Engineer: The target is a bacterial pyridoxamine 5'-phosphate oxidase family protein.

Target sequence: MLSEAVKNLLNEQLWYIATFSDEPNAVPVGFKMVSDDEKLIVGDVFMETTAKNIQATGKAAVSVCNPATSEGYQIKGSAEYLSEGPVVDMLKKVAAEKFGGALAAKGAVVITPEKVIVTTPGPDNKKEL

Starting binder: SEELLQEFFEEEPGATPEQKRSIRELFDEVMIVIAGQDGAPKELSPEYKQAIKELLREHLRKQ

Modelled complex:
């Protein structure tokens, strides 16, 4: 379950997604949102390596941090890649509204959180929420 | 890229400094999607460049 503090940070800050198959991969994620059922959704416009890794291993982690305060979390979970369905349809609508047809969603990464770990320095560092 | 944004500002010379800042923020948001996804073409087609300019122009008009 994602606390309000975690959801607020996810909505405010850029995410970095970590995935793997043979080797680790980490990239920024700008087309992203938190669903009402607390999944992390990433829009695929031109994904290649991230999507391949998720199809191979079904796992991802998201790092989010406010650089002004150092507040941060690592969110680990299972991940799936969807090429169609209601989540992809919703992302196509959001892309049309936000980017006016300049960029279009062709799929979605959906991450189900399993662990939320505090990365903020101080007494809560490494706590699992 | 910077070239595309510069072309846009030359097409819209009446934009105020605040409007230019807002436009740059939207442009950067578009570009960060591309930067994080490694299947992106190395050069966007003229059609995509024009679509990005239309997005920026619509945003400017709302200002």
């Amino acid at each position: 379950m994602l606390s309000e503090a975690v959801k607020n940070l996810l909505n405010e800050q850029l995410w970095y997604i970590a995935t793997f198959s043979d080797e680790p991969n980490a990239v920024p994620v700008g087309f992203k949102m938190v669903s009402d059922d607390e999944k992390l959704i990433v829009g695929d416009v031109f994904m290649e390596t991230t999507a391949k890794n998720i199809q191979a291993t079904g796992k991802a982690a998201v790092s989010v941090c406010n650089p002004a305060t150092s507040e941060g979390y690592q969110i680990k979970g299972s991940a799936e890649y969807l090429s169609e369905g209601p989540v992809v349809d919703m992302l196509k609508k959001v892309a049309a509204e936000k980017f006016g047809g300049a960029l279009a969603a062709k799929g979605a990464v959906v991450i189900t959180p399993e662990k939320v770990i505090v990365t903020t320095p101080g007494p809560d560092n490494k706590k699992e929420l | 890229s910077e070239e595309l944004l510069q072309e846009f500002f030359e097409e819209e010379p009446g934009a105020t400094p605040e409007q230019k800042r807002s436009i740059r923020e939207l442009f950067d948001e578009v570009m960060i999607v591309i930067a994080g996804q490694d299947g992106a073409p190395k050069e966007l087609s003229p059609e995509y460049k024009q679509a990005i300019k239309e997005l920026l122009r619509e945003h400017l008009r709302k200002q």

Analyst: Every structure and outcome here is a computed prediction of the interface, not a measurement.

Engineer: The first mutant has V to E at position 33 and Q to H at position 37. Any binding benefit?

Analyst: None. The pair is a predicted liability. The binder's Q37 hydrogen bonds to the backbone of target G43, V45, F46 and M47, whereas histidine only grazes target P28. V33 lies against target F31, F99 and L103. Glutamate there loses L103, gains a backbone hydrogen bond with F31, and forms a salt bridge with target K98 as binder E29 loses its own. Losing the glutamine's network looks costly, though either substitution could contribute.

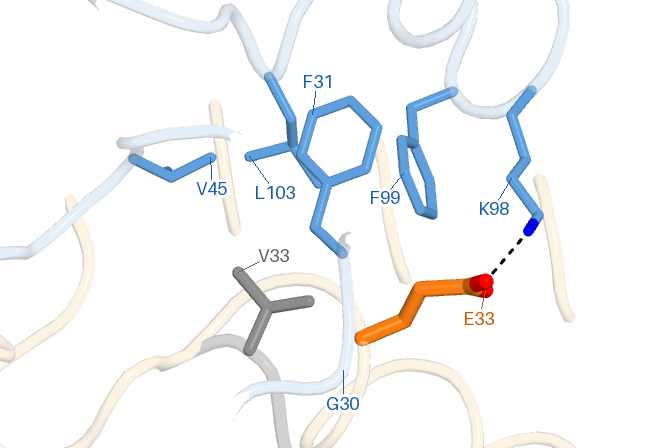
V to E at position 33 near target F31, K98, F99 and L103, with the old side chain gray, the new one orange and target residues blue. Here and below, any dashes link polar atoms that lie close in one sampled model; the text counts only contacts that most of the models share.

Engineer: Does D to K at position 38, with A to V at position 40, improve binding, or is it a liability?

Analyst: It's a large predicted liability, and the mutant has no reliable placement on the target. Both positions are in the binder's loop. D38 hydrogen bonds to target T49 and the backbone of E48 and T49, while A40 touches target F46. Lysine might seem a better neighbor for the acidic E48, but it cannot accept hydrogen bonds as aspartate does. That is a plausible cause, although the pair doesn't isolate it.

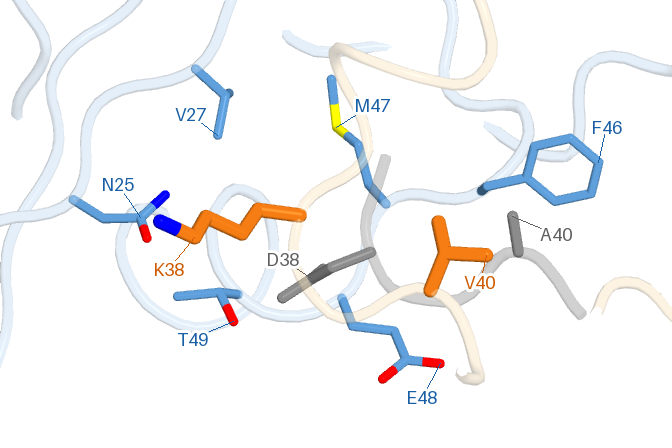
D to K at position 38 and A to V at position 40, with target F46, M47, E48 and T49.

Engineer: Up, down, or flat: how do G to A at position 39 and L to R at position 55 affect binding?

Analyst: Down, in the prediction, with no dependable bound structure. The binder's G39 makes a backbone hydrogen bond with target F46, and L55, on the third helix, rests against target F99. Alanine may restrict the loop's shape, and arginine brings a charge to a hydrophobic contact. Either could be responsible.

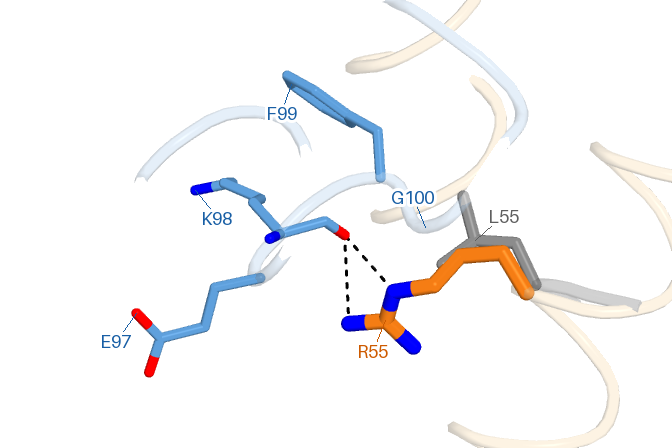
L to R at position 55, beside target K98, F99 and G100.

Engineer: Will E to F at position 29 and Y to V at position 48 let the binder engage the target more strongly?

Analyst: No, it's predicted to engage less strongly. Phenylalanine trades the salt bridge with target K98 for contact with target G30 and F99. Valine gives up the tyrosine's contact with target F46 and only skims A102. Binder D38 picks up hydrogen bonds, but V30 loses target L103 and Q37 loses its close fit against M47. The gains apparently fail to cover the losses.

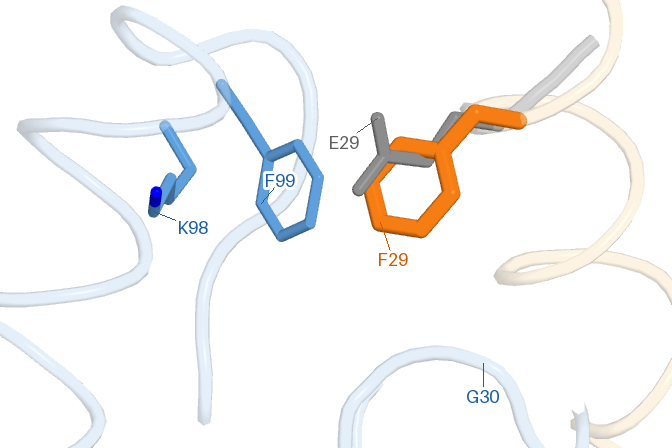
E to F at position 29, with target G30, K98 and F99.

Engineer: Any binding benefit from G to A at position 36 alone?

Analyst: None. It's a predicted liability, and where the binder sits becomes uncertain. G36 lies at the end of the second helix, lightly touching target V27 and P28. Even a methyl group may crowd that spot, or the turn into the loop may need backbone angles that glycine adopts most easily.

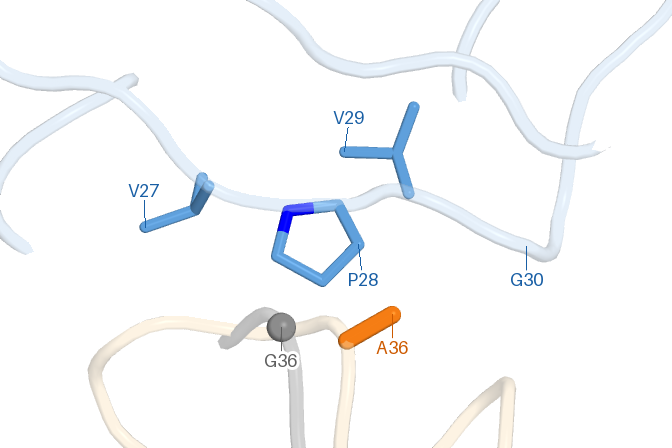
G to A at position 36, next to target V27 and P28.

Engineer: Take I to V at position 34 with Y to Q at position 48. Improvement or liability?

Analyst: It improves predicted binding, and this mutant becomes the incumbent. Valine, on the second helix, keeps the isoleucine's contacts with target F46 and L103 and adds V45. Glutamine only brushes target F46 and A102, where tyrosine lay against F46, and binder E29 loses its salt bridge. The contacts don't clearly explain the gain or show which substitution supplies it.

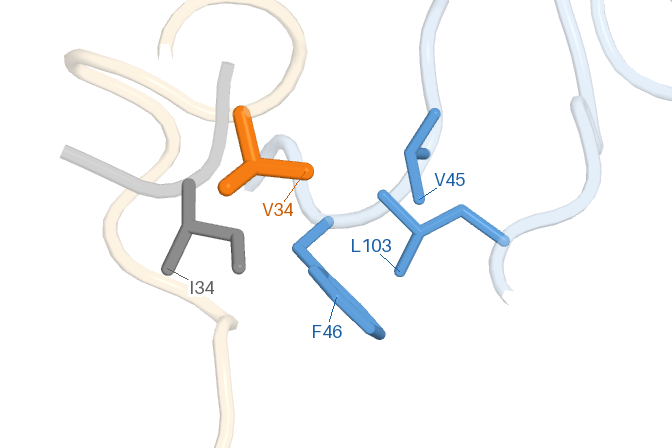
I to V at position 34, among target V45, F46 and L103.

Engineer: With both carried forward, is binding up, down, or flat for I to L at position 32 plus V to W at position 33?

Analyst: Far down, as modelled, and no trustworthy complex emerges. In the incumbent, I32 touches target L14 and G30, and V33 touches F31, F99 and L103. Reshaping one hydrophobic side chain while greatly enlarging its neighbor may disturb how the second helix seats, but I can't divide the blame.

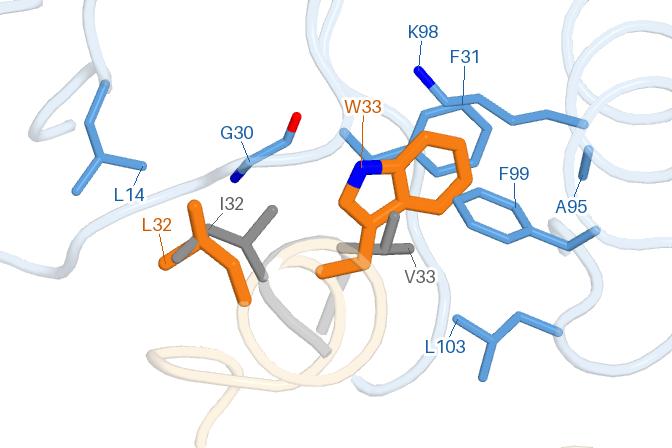
I to L at position 32 and V to W at position 33, with target L14, G30, F31, F99 and L103.

Engineer: Will Q to Y at position 37 make the binder engage more strongly?

Analyst: No, far less strongly by prediction, with no convincing binding position. Glutamine's slim amide can both donate and accept hydrogen bonds, which suits the backbone of target G43, V45, F46 and M47. A bulky ring probably cannot reproduce that geometry. The histidine mutant's loss of those bonds fits the same reading.

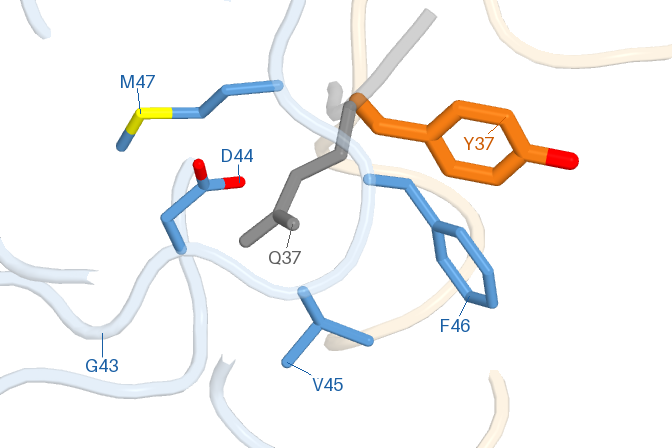
Q to Y at position 37, beside the target stretch from G43 to M47.

Engineer: Any binding benefit from E to D at position 29 together with V to W at position 33?

Analyst: None. They're a large predicted liability, and the binder's placement is unresolved. E29 has no stable target contact in the incumbent, so no lost interaction explains its part. Aspartate is less favorable in a helix, however, and tryptophan adds bulk by target F31, F99 and L103. Both may matter.

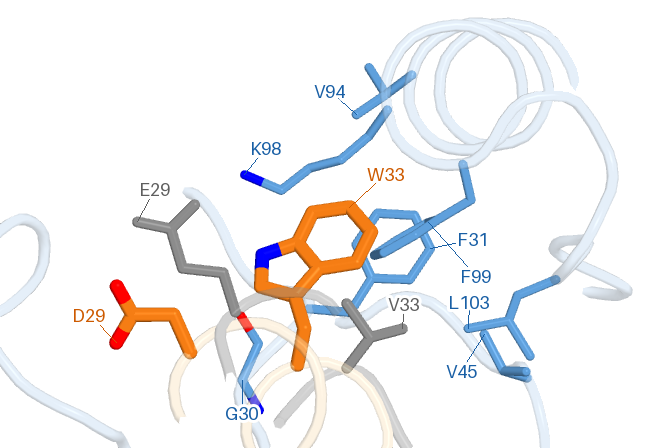
E to D at position 29 and V to W at position 33, with target F31, K98, F99 and L103.

Engineer: Does G to N at position 39 improve binding, or is it a liability?

Analyst: It's a large predicted liability, leaving the bound arrangement in doubt. As a lone substitution, it shows that this loop position is sensitive. Glycine probably lets the loop settle most comfortably while its backbone bonds to target F46.

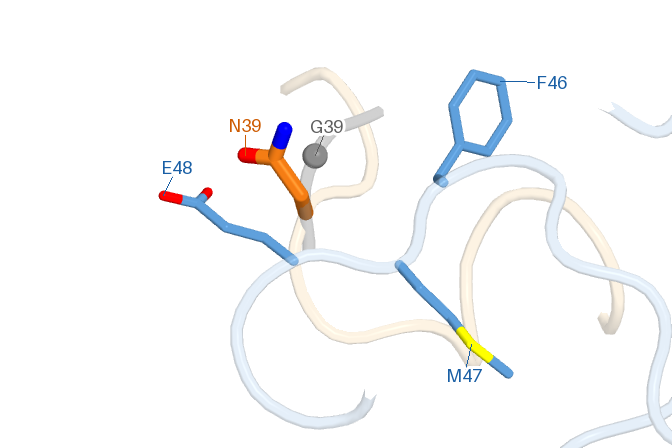
G to N at position 39, near target F46, M47 and E48.

Engineer: Up, down, or flat for K to R at position 20 and V to I at position 34?

Analyst: Flat, in the prediction, so the incumbent stays. Neither residue at position 20 makes a lasting target contact. Isoleucine keeps target F46 and L103 but loses V45, apparently at little cost. That hints that the earlier gain owed something to glutamine at position 48, without establishing it.

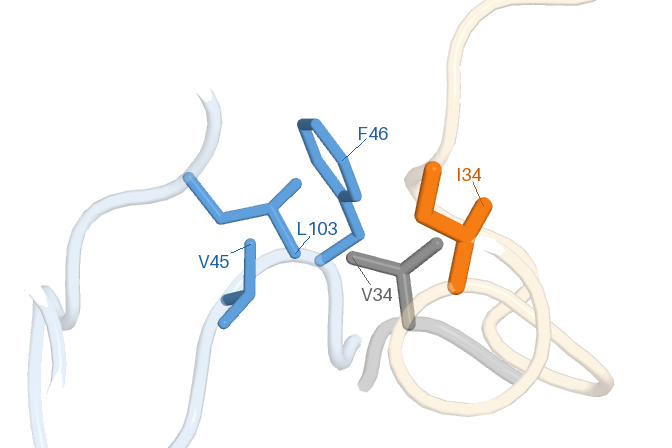
V to I at position 34, with target V45, F46 and L103.

Engineer: Will G to L at position 39 and I to F at position 52 give stronger engagement?

Analyst: No, the expected engagement is much weaker, and the binder finds no well-defined seat. The loop again loses the glycine that bonds to target F46, while a larger ring replaces the third-helix isoleucine touching target A102. The result agrees with a preference for glycine, though phenylalanine may add its own cost.

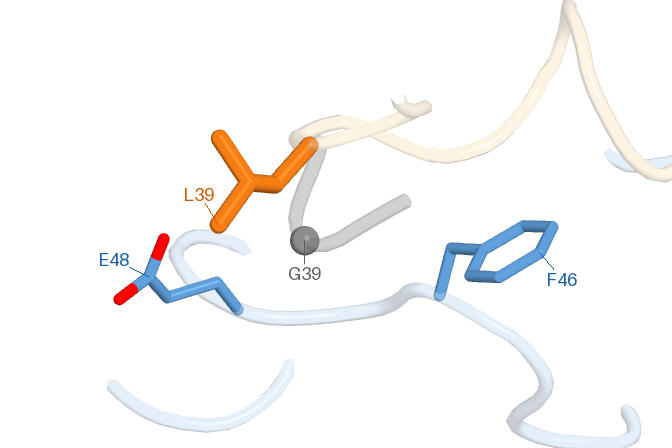
G to L at position 39, near target F46 and E48.

Engineer: Any binding benefit from V to W at position 33 by itself?

Analyst: None. It's a predicted liability, though milder than either pairing that included it. Tryptophan keeps target F31, F99 and L103 and also reaches A95 and K98, while binder E29 regains its salt bridge with K98. The contacts alone would suggest a gain. Perhaps the large ring is accommodated only at some cost to the overall fit.

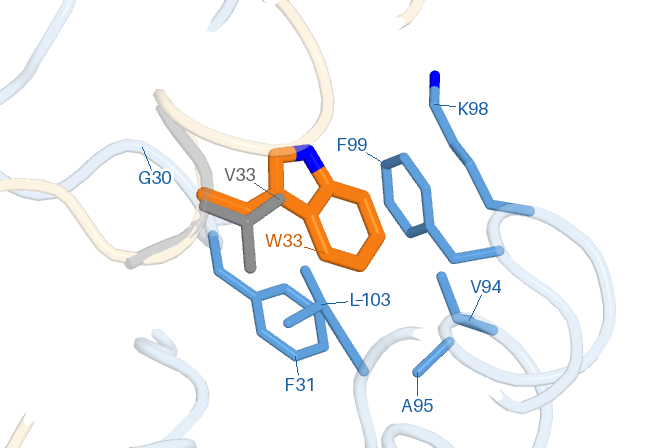
V to W at position 33, with target F31, A95, K98, F99 and L103.

Engineer: Is L to M at position 55 an improvement or a liability?

Analyst: A large predicted liability. Methionine still touches target F99, as leucine does. Elsewhere, small changes run both ways: binder E29 regains its salt bridge, for example, while V34 loses target V45. Leucine's branched shape may suit F99 better than a flexible chain, but the contacts don't account for a drop this size.

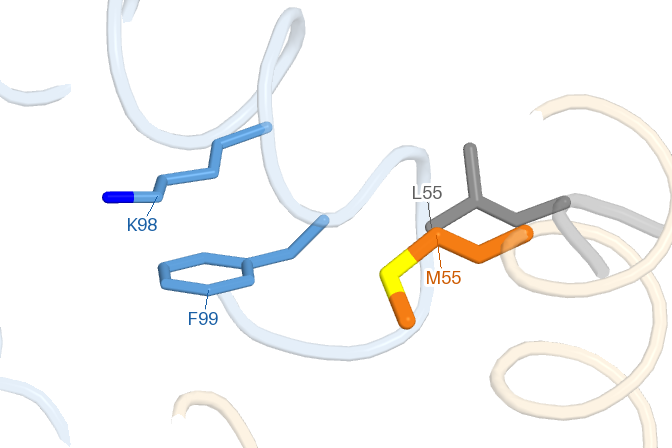
L to M at position 55, beside target K98 and F99.

Engineer: Up, down, or flat for V to L at position 34?

Analyst: Up, as computed, and this is the new incumbent. Leucine keeps target F46 and L103 and loses V45, so the gain isn't from additional partners. Isoleucine reaches the same residues without a benefit, which suggests that shape matters. Leucine branches farther from the backbone, which may fit this patch better, and it also favors a helix more.

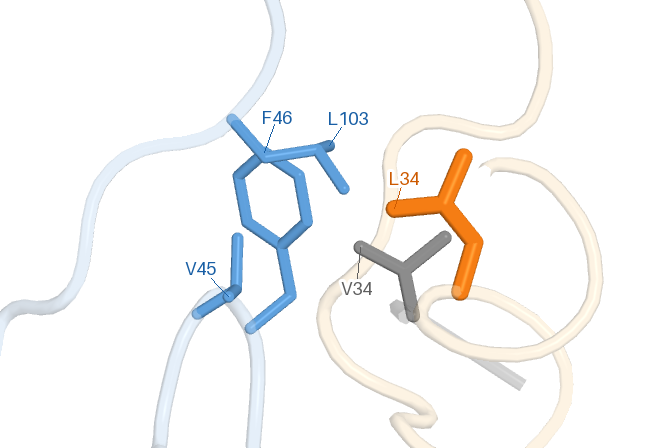
V to L at position 34, among target V45, F46 and L103.

Engineer: Keeping that leucine, will A to V at position 40 and A to L at position 51 let the binder engage more strongly?

Analyst: Yes, more strongly in the prediction, and both join the incumbent. Valine retains the contact with target F46. Leucine extends the alanine's contact with target A102 to G101. Nearby, binder Q48 gains a hydrogen bond to the A102 backbone and L55 also reaches A102, although V33 loses target F99. The third helix seems to sit more snugly, but neither substitution can take sole credit. Valine's presence here also makes lysine at position 38 the likelier culprit in their earlier pairing.

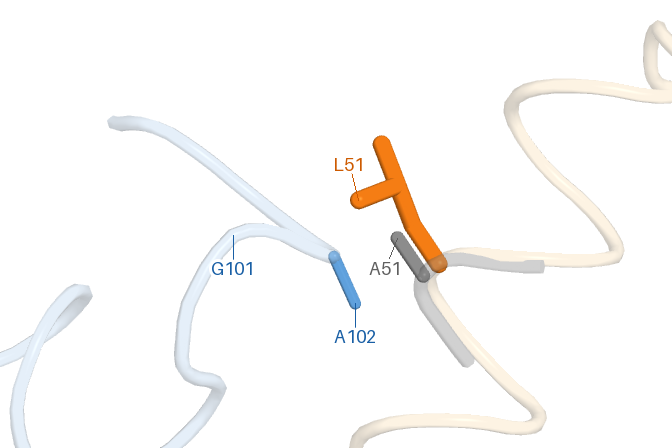
A to L at position 51, next to target G101 and A102.

Engineer: On that incumbent, any binding benefit from V to W at position 33 with G to N at position 39?

Analyst: None. Together they're a large predicted liability. Valine touches target G30, F31 and L103, and tryptophan trades G30 for A95, K98 and F99. Asparagine keeps the backbone hydrogen bond with target F46 and also lies against that residue, so the bond doesn't strictly require glycine. However, binder I32 loses target L14, and Q37 loses its close fit against M47. Each substitution was unfavorable alone, and the added bulk may shift the binder from its best fit.

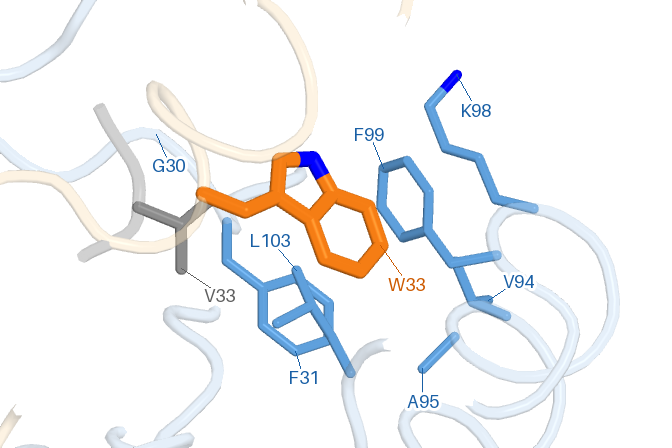
V to W at position 33, with target G30, F31, A95, K98, F99 and L103.

Engineer: Which design is best overall?

Analyst: The incumbent carrying L34, V40, Q48 and L51. Its predicted binding is far better than the starting design's, and its interface is modelled with confidence.

Final binder: SEELLQEFFEEEPGATPEQKRSIRELFDEVMIVLAGQDGVPKELSPEQKQLIKELLREHLRKQ

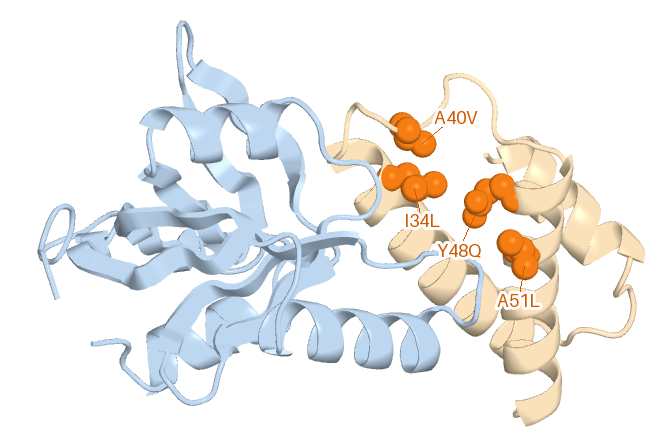
The whole final complex, with the target pale blue, the binder pale orange and the side chains that differ from the start as orange spheres.

Engineer: What does this target want from a binder?

Analyst: The predictions favor a precise polar loop between hydrophobic helices. In the loop, keep Q37 for the target backbone at G43 and V45 through M47, and D38 for target E48 and T49. Glycine is favored at binder positions 36 and 39, while V40 and P41 rest against target F46.

On the second helix, the predictions favor medium-sized aliphatic side chains: V30, I32, V33 and especially leucine at 34, together covering target L14, F31, F46, F99 and L103. Binder E29 can pair with target K98, though that bridge comes and goes without tracking the outcome. On the third helix, the best design uses glutamine at 48 to bond to the target's A102 backbone, and leucines at 51 and 55 to cover target G101, A102 and F99.

Avoid rings at binder position 37, tryptophan at 33, methionine at 55 and replacements for the glycines at 36 and 39. Be wary of lysine at 38 and arginine at 55, though each appears only in a pair. Throughout, the predictions seem to reward a good fit more than extra contacts.